Biochemist: The target is glutathione S-transferase 3 from Petrosaviidae: MAPLKLYGMPLSPNVVRVATVLNEKGLDFEIVPVDLTTGAHKQPDFLALNPFGQIPALVDGDEVLFESRAINRYIASKYASEGTDLLPATASAAKLEVWLEVESHHFHPNASPLVFQLLVRPLLGGAPDAAVVEKHAEQLAKVLDVYEAHLARNKYLAGDEFTLADANHALLPALTSARPPRPGCVAARPHVKAWWEAIAARPAFQKTVAAIPLPPPPSSSA

The starting nanobody, numbered sequentially along its chain, is: EVQLVESGGGLVQAGGSLRLSCAASGFTFSEALMTWYRQAPGKEREWVAAIDIGGSTRYADSVKGRFTISRDNSKNTVYLQMNSLKPEDTAVYYCNVLIAVDREFLVSYWGQGTQVTVSS

This is the structural model for those sequences.
């Protein structure tokens, strides 16, 4: 069976979101580079895969998909019998859908600017924009208060089992891998912390984090 | 297209000096982390020096005090001034760039390298 092709760049959070699910399913895949600095995403051959010119795109035989969260729903459904069951029949389908939307509309829009300001900017030698950090840290804290209350009653977002709703939180590895967020994001919320630690302990998550190509740190040898 | 072109390598006697240059194009140079690496025959590529977008510099212990990295954003060029050269500094020296794209991901590019040979 030909491997799945994941078009994108390895450090993109949206590409990481798909890679995490592929690793949970134990599926072979190839990352096909799409170099945004050369405009490859705006060329006709990539626009044929995603007319919005954005990464990632997935090719699985004759199936061509874009939108990382739709891709992950496709993977979880088509490959339901492979690896981790991300849409288990024992989980409430309705609650799973709710928490898929919460990640997309509440978690990601606040987590993404924080990753850029607190991880990417300092890595390059720039300073975080204090106003952007303050705004999104405050908004993310409110989102995590909702998570904290919910996770006091549930081991995972959709109940007792790990599901796609948990797996789609791709920015959690970026928030913790090079410069973990300060205690006010996760450490101050014991049920969010326990939830995060459960995800971080998963072999598929560890495999995804290990494959993120971070630049060599200037103070350590390769 | 991103291009990094190293120059300034050559043969030099131990104790001598060389200045390497890396001319860059195809990206916003002032927003990039610029790094020098080197690779001796039969060895792994090793980090040498870095200069970040704010101009802060960092050095590997093996070159600290002897090498100086600098950048000229008006010329899109990074330099490595190498003084008190030792035979152990013999290697191909590579320029590397790291940049952020769309505030989401990092991209890395390498030059083709310039040979530095230090005779004893």
């Amino acid at each position: 069976m030909a491997p799945l092709k994941l078009y994108g760049m390895p450090l993109s959070p949206n590409v990481v979101r798909v890679a995490t699910v592929l690793n949970e399913k134990g599926l072979d895949f190839e990352i096909v580079p799409v170099d945004l600095t050369t405009g490859a995403h705006k060329q006709p051959d990539f626009l044929a895969l995603n007319p919005f010119g954005q990464i990632p795109a997935l090719v699985d035989g004759d199936e061509v998909l874009f939108e990382s969260r739709a891709i992950n729903r496709y993977i979880a459904s088509k490959y339901a019998s492979e690896g981790t069951d991300l849409l288990p029949a024992t989980a409430s389908a309705a609650k799973l859908e709710v928490w898929l939307e919460v990640e997309s509309h509440h978690f990601h829009p606040n987590a993404s600017p924080l990753v850029f300001q607190l991880l990417v900017r300092p890595l390059l030698g720039g300073a975080p924009d204090a106003a952007v950090v303050e705004k999104h840290a405050e908004q993310l804290a409110k989102v995590l208060d909702v998570y904290e209350a919910h996770l006091a009653r549930n081991k995972y977002l959709a109940g007792d089992e790990f599901t796609l709703a948990d797996a789609n939180h791709a920015l959690l590895p970026a928030l913790t891998s090079a410069r973990p967020p300060r205690p006010g994001c996760v450490a101050a919320r014991p049920h969010v912390k326990a939830w995060w630690e459960a995800i971080a302990a998963r072999p598929a998550f560890q495999k995804t984090v290990a494959a993120i190509p971070l630049p060599p740190p200037p103070s350590s040898s390769a | 297209e991103v291009q990094l072109v190293e120059s300034g390598g050559g043969l030099v006697q131990a104790g001598g000096s060389l200045r390497l240059s890396c001319a860059a194009s195809g990206f916003t140079f002032s927003e990039a982390l610029m790094t020098w690496y080197r690779q001796a025959p039969g060895k792994e590529r090793e980090w040498v020096a870095a200069i970040d977008i704010g101009g802060s510099t960092r050095y590997a212990d093996s070159v600290k005090g002897r090498f100086t990295i600098s950048r000229d954003n008006s010329k899109n060029t990074v330099y490595l001034q190498m003084n008190s050269l030792k035979p152990e500094d013999t290697a191909v020296y590579y320029c590397n760039v790291l940049i952020a794209v769309d505030r989401e991901f990092l991209v890395s590019y390498w030059g083709q390298g310039t040979q530095v040979t230090v005779s004893s």

All structures and binding effects here are computed, and none has been tested experimentally.

Step 1 is L33A, in CDR1. What happens?

Structural biologist: Predicted affinity falls sharply, so the starting design remains the incumbent. Binder L33 only grazes target L123 and L124, yet alanine leaves no reliable binding pose. Such light contact hardly explains this, though leucine may also support the neighboring loops.

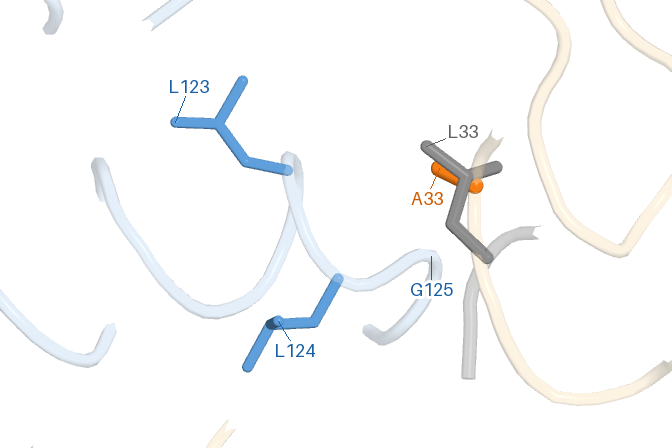
L33A near target L123, L124 and G125, with the old side chain gray, the new one orange and target residues blue. Dashes in these pictures mark polar contacts in a single prediction; the description keeps to bonds found in a majority of the models.

Biochemist: Step 2 is Y109H, in CDR3.

Structural biologist: Predicted affinity rises greatly, and this becomes the incumbent. Histidine hydrogen-bonds to target D35 and T37 just as tyrosine does, while binder F105 loses contact with target M9, L11 and S12. The smaller ring may suit this polar patch, but the contacts don't account for the gain.

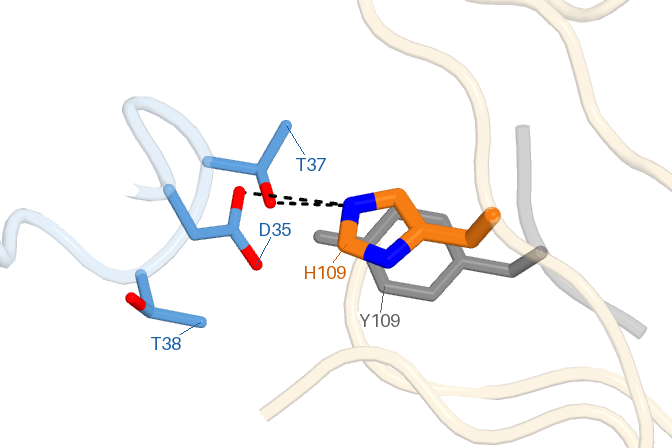
Y109H beside target D35, T37 and T38.

Biochemist: Step 3 combines I53T and G54R in CDR2 with R103E in CDR3.

Structural biologist: The trio comes out ahead in the prediction and is kept. Binder T53 retains the backbone-to-backbone hydrogen bond with target L124, trading isoleucine's packing for a side-chain bond to that same backbone. Binder R54 bonds to the backbone of target G125, which glycine only brushes. Binder E103 lies against target F116 as arginine does, and binder R58 gains a bond to target P216's backbone. Satisfying exposed backbone plausibly helps, but no single change can take the credit.

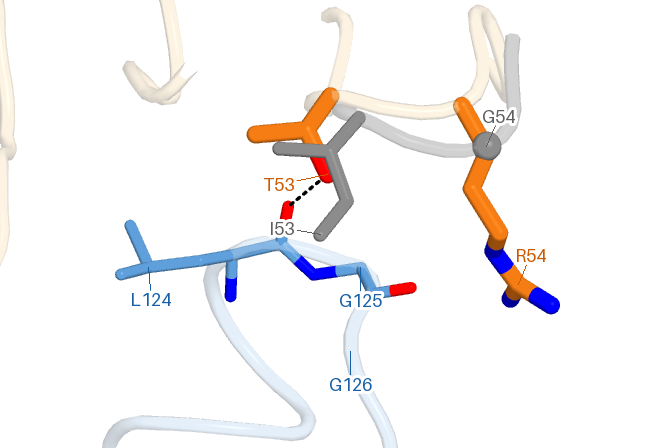
I53T and G54R alongside target L124, G125 and G126.

Biochemist: What about step 4, R54Y?

Structural biologist: There is a large decrease in predicted affinity, so arginine stays. Tyrosine still rests on target G125 but loses the hydrogen bond to its backbone. That suggests arginine's flexible reach and hydrogen-bond donors matter more here than bulk.

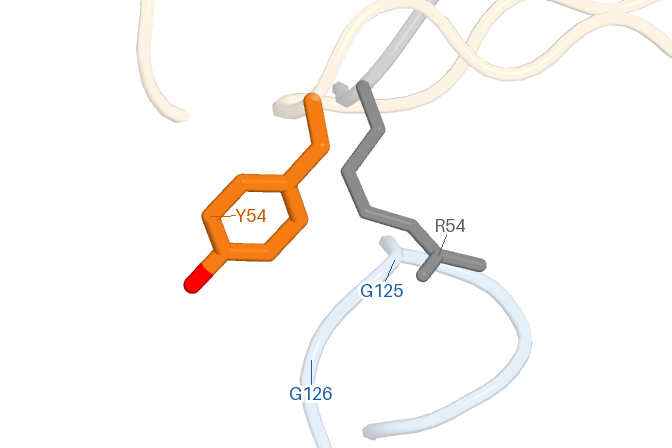
R54Y near target G125 and G126.

Biochemist: Step 5 makes I99M and D102G, both in CDR3.

Structural biologist: Predicted affinity increases, and both join the incumbent. Methionine settles against target T37, which isoleucine only skims. Binder D102 has no consistent partner, and glycine just brushes target F116. Binder W110 also gains contact with target P213. Longer reach at 99 or a freer, less charged loop at 102 could be responsible.

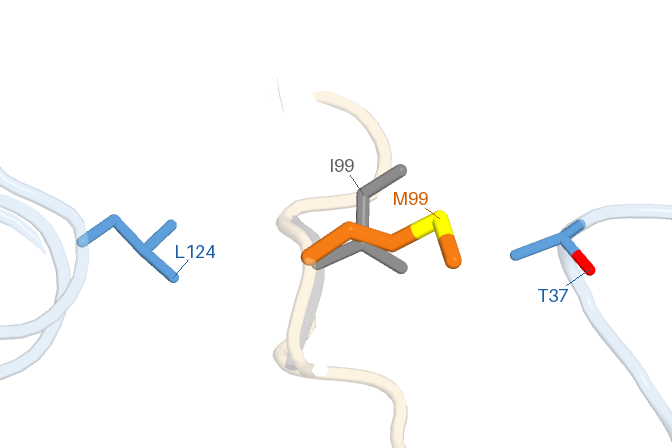
I99M with target T37 and L124.

Biochemist: Step 6 pairs T35D in CDR1 with D52A in CDR2.

Structural biologist: The pair comes out behind in the prediction and is dropped. Binder position 35 grazes target P215 either way, so aspartate brings a charge near a nonpolar ring with no evident partner. Alanine at 52 gives up aspartate's snug contact with target G125, merely brushing L123 through G125. Binder R58 also loses a bond to target P217's backbone. Either change could be costly.

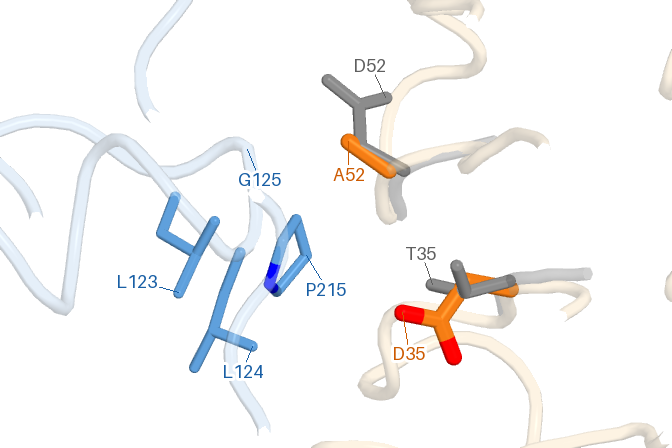
D52A and T35D near target L123, L124, G125 and P215.

Biochemist: Step 7 tries T53R in CDR2, with G102T and L106D in CDR3.

Structural biologist: Predicted affinity falls steeply, and the incumbent stands. The variant has no dependable pose. In the incumbent, binder L106 nestles among target L11, V120 and L124, a greasy site where burying aspartate should be expensive. But the changes also remove binder T53's bonding hydroxyl and G102's flexibility, so the cause is uncertain.

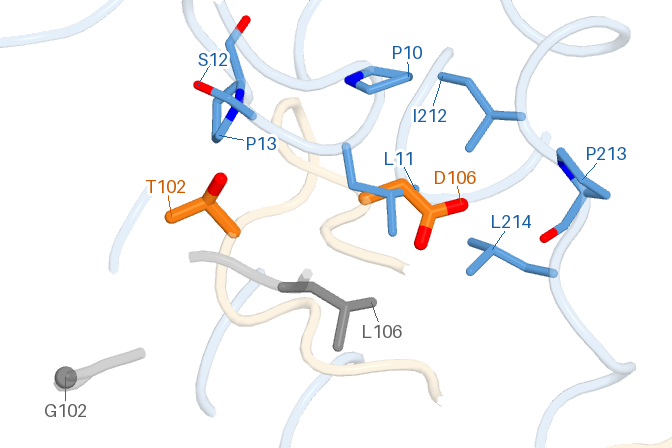
L106D and G102T laid onto the earlier design's pose, with target P10 through P13 and I212 through L214.

Biochemist: And step 8, R54T with L106P?

Structural biologist: It lands far behind in the prediction, so neither is kept. Threonine loses the bond to target G125 and scarcely reaches it. Proline holds target L11 and V120 but lets go of L124, and may distort the loop. Binder L33 loses target L123, although binder L98 gains target L124 and binder F105 gains target P13. Both changes shorten side chains that seem to need their reach.

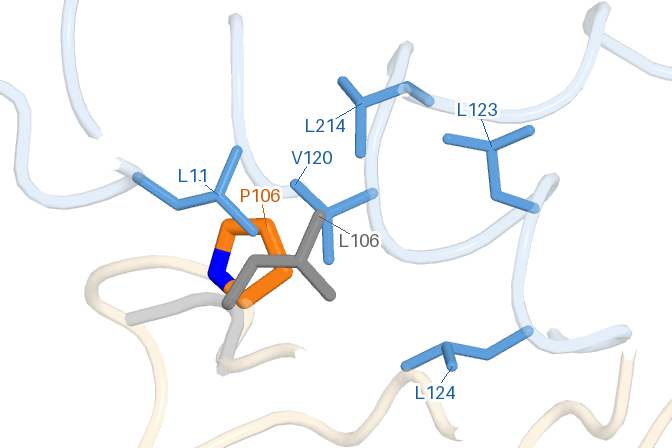
L106P among target L11, V120, L123, L124 and L214.

Biochemist: Step 9 is A100W plus G102M, in CDR3.

Structural biologist: Predicted affinity decreases greatly, and both are discarded. Tryptophan meets target F116, as alanine already does, while methionine only grazes target H41. Binder E103 loses target F116, binder L98 shifts from target P215 to L124, and binder R58 loses its bond to target P217. The extra bulk may displace the loop.

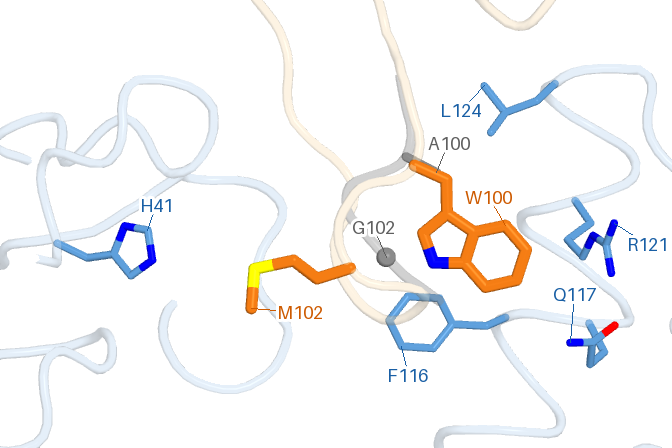
A100W and G102M with target H41, F116, Q117, R121 and L124.

Biochemist: Step 10 brings R58Q in CDR2 and F105L in CDR3.

Structural biologist: The incumbent stays, because predicted affinity falls a long way. Glutamine keeps contact with target P218 but loses arginine's bonds to the P216 and P217 backbone. Leucine keeps phenylalanine's contact with target L36 and adds S12. New hydrogen bonds join binder Y37 to target L214's backbone and binder E103 to target Q117, apparently without compensating. I suspect the lost arginine, though it isn't isolated.

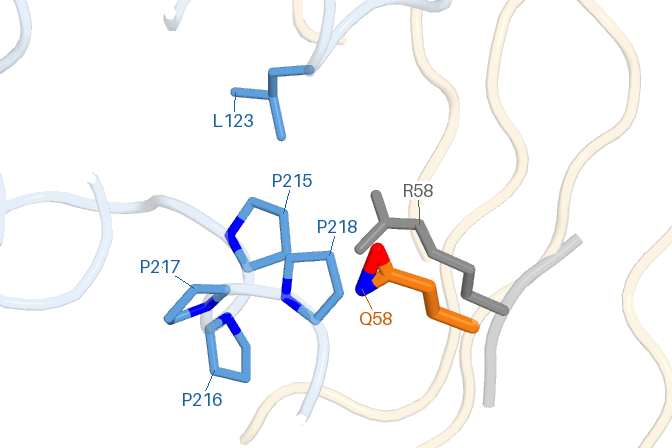
R58Q near target L123 and P215 through P218.

Biochemist: How does D52R alone do in step 11?

Structural biologist: It comes out far behind in the prediction and is set aside. Arginine keeps aspartate's contact with target G125, adds L124 and bonds to the P122 backbone, so the contacts don't explain the loss. A further positive charge near binder R54 and R58 may be unfavorable.

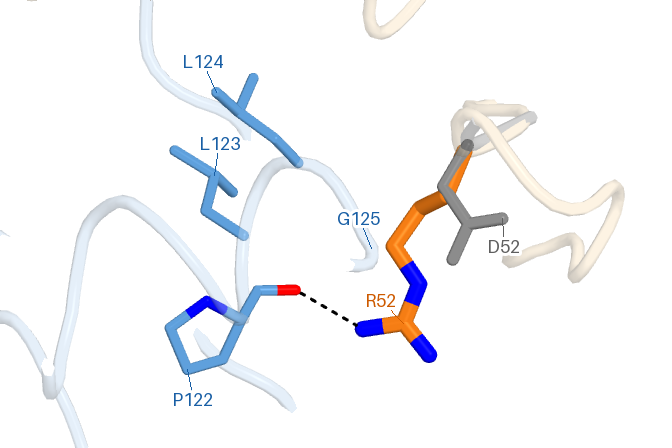
D52R beside target P122 through G125.

Biochemist: Step 12 is S108Y, in CDR3.

Structural biologist: Predicted affinity decreases, so serine remains. It only brushes target L11, whereas tyrosine lies against P10, L11 and P213. However, binder L98 exchanges target P215 for L123, and binder R58 loses its bond to target P217. The ring may win local contact by nudging the binder off the proline-rich tail.

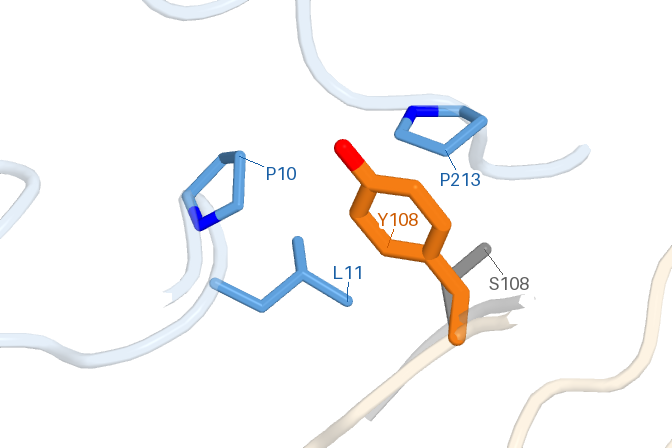
S108Y with target P10, L11 and P213.

Biochemist: Step 13 combines T53R, R58F and F105I.

Structural biologist: Predicted affinity drops heavily, leaving the incumbent in place. Arginine at 53 touches target G125 but loses threonine's bonds to L124 and sits near the like-charged target R121. Phenylalanine at 58 has no lasting contact, forfeiting the hold on target P216 through P218. Isoleucine at 105 keeps target L36 and adds S12, while binder L98 loses target P215. Repulsion and lost backbone bonds probably both contribute.

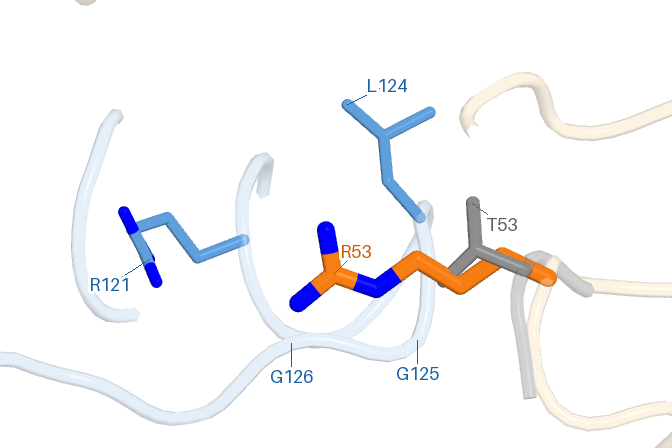
T53R near target R121, L124, G125 and G126.

Biochemist: What does M99D do in step 14?

Structural biologist: It causes a large fall in predicted affinity, so methionine stays. Aspartate scarcely reaches target T37. Binder V107 loses that residue too, although binder V2 picks it up, and binder R58's bond to target P217 disappears. With isoleucine also tolerated earlier, position 99 appears to prefer a nonpolar side chain.

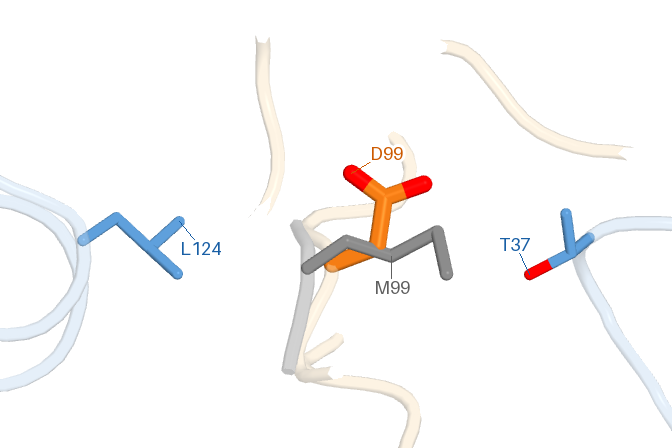
M99D with target T37 and L124.

Biochemist: Step 15 has L33F in CDR1, with L98V and G102N in CDR3.

Structural biologist: These come out well behind in the prediction and are not kept. No trustworthy pose emerges. In the incumbent, binder L33 fits against target L123, L124 and P215, binder L98 against target L214 and P215, and binder G102 skims target F116. Enlarging one leucine and shortening the other may spoil this nonpolar fit, though asparagine could also constrain the loop.

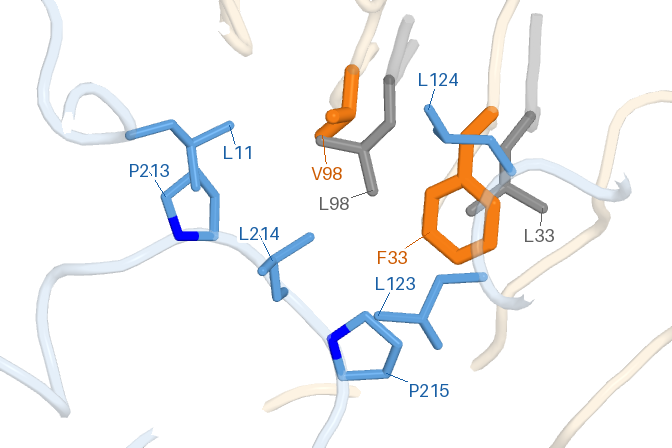
L98V and L33F among target L11, L123, L124 and P213 through P215.

Biochemist: Step 16 is L106F with V107I, in CDR3.

Structural biologist: Predicted affinity is much lower, and both are dropped. Phenylalanine leaves leucine's site among target L11, V120 and L124, only grazing M9, L11 and S12. Isoleucine brushes target M9, whereas valine sits firmly against M9 and T37. Binder L98 also loses target L214. Shape seems to matter as well as hydrophobicity.

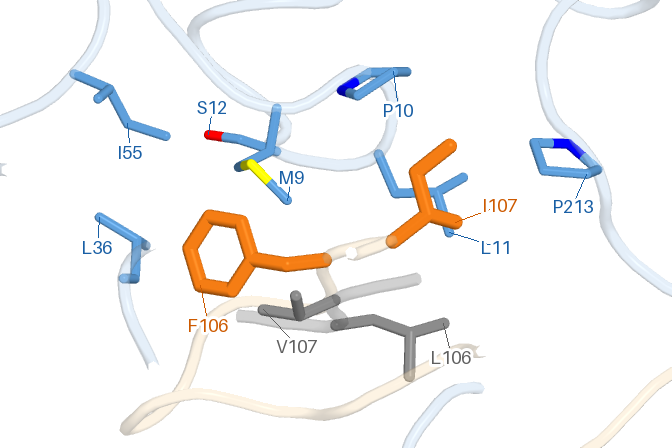
L106F and V107I near target M9 through S12, L36, I55 and P213.

Biochemist: Which design is best overall?

Structural biologist: The one from step 5, carrying I53T, G54R, I99M, D102G, R103E and Y109H. Its predicted affinity is far above the start's, and its interface is modeled with confidence. Its sequence is: EVQLVESGGGLVQAGGSLRLSCAASGFTFSEALMTWYRQAPGKEREWVAAIDTRGSTRYADSVKGRFTISRDNSKNTVYLQMNSLKPEDTAVYYCNVLMAVGEEFLVSHWGQGTQVTVSS

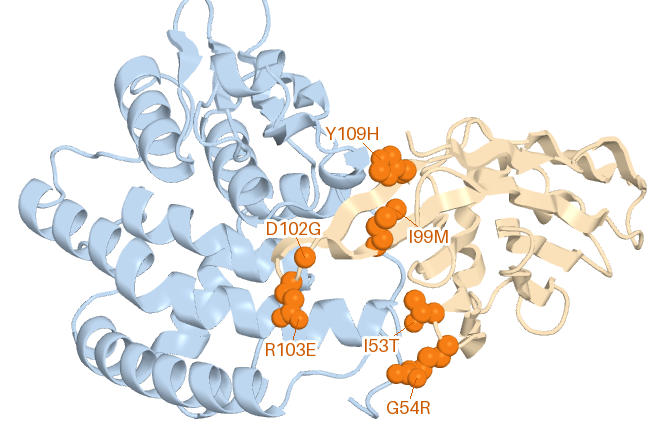
The final complex, with the target pale blue, the binder pale orange and side chains that differ from the start as orange spheres.

Biochemist: So what does this target want from a binder?

Structural biologist: The predictions favor closely fitted nonpolar side chains bordered by hydrogen bonds. Binder leucines 33, 98 and 106 cover the patch formed by target L11, V120, L123, L124, L214 and P215. Binder M99, V101, F105 and V107 cover target M9, L36 and T37, while framework Y37, W47 and W110 meet the target's proline-rich tail.

Around these, they favor hydrogen-bond donors: binder T53 and R54 for the target's L124 and G125 backbone, binder R58 for its P216 and P217 backbone, and binder H109 for target D35. Binder E103 forms a salt bridge with target R121 in this design.

They favor keeping binder D52, and small residues at 100, 102 and 108. They disfavor aspartate at 99 or 106, arginine at 52 or 53, resizing the leucines and replacing R54 or R58, although several of those lessons rest on combined changes. Added contacts often fail to raise predicted affinity when existing ones are disturbed.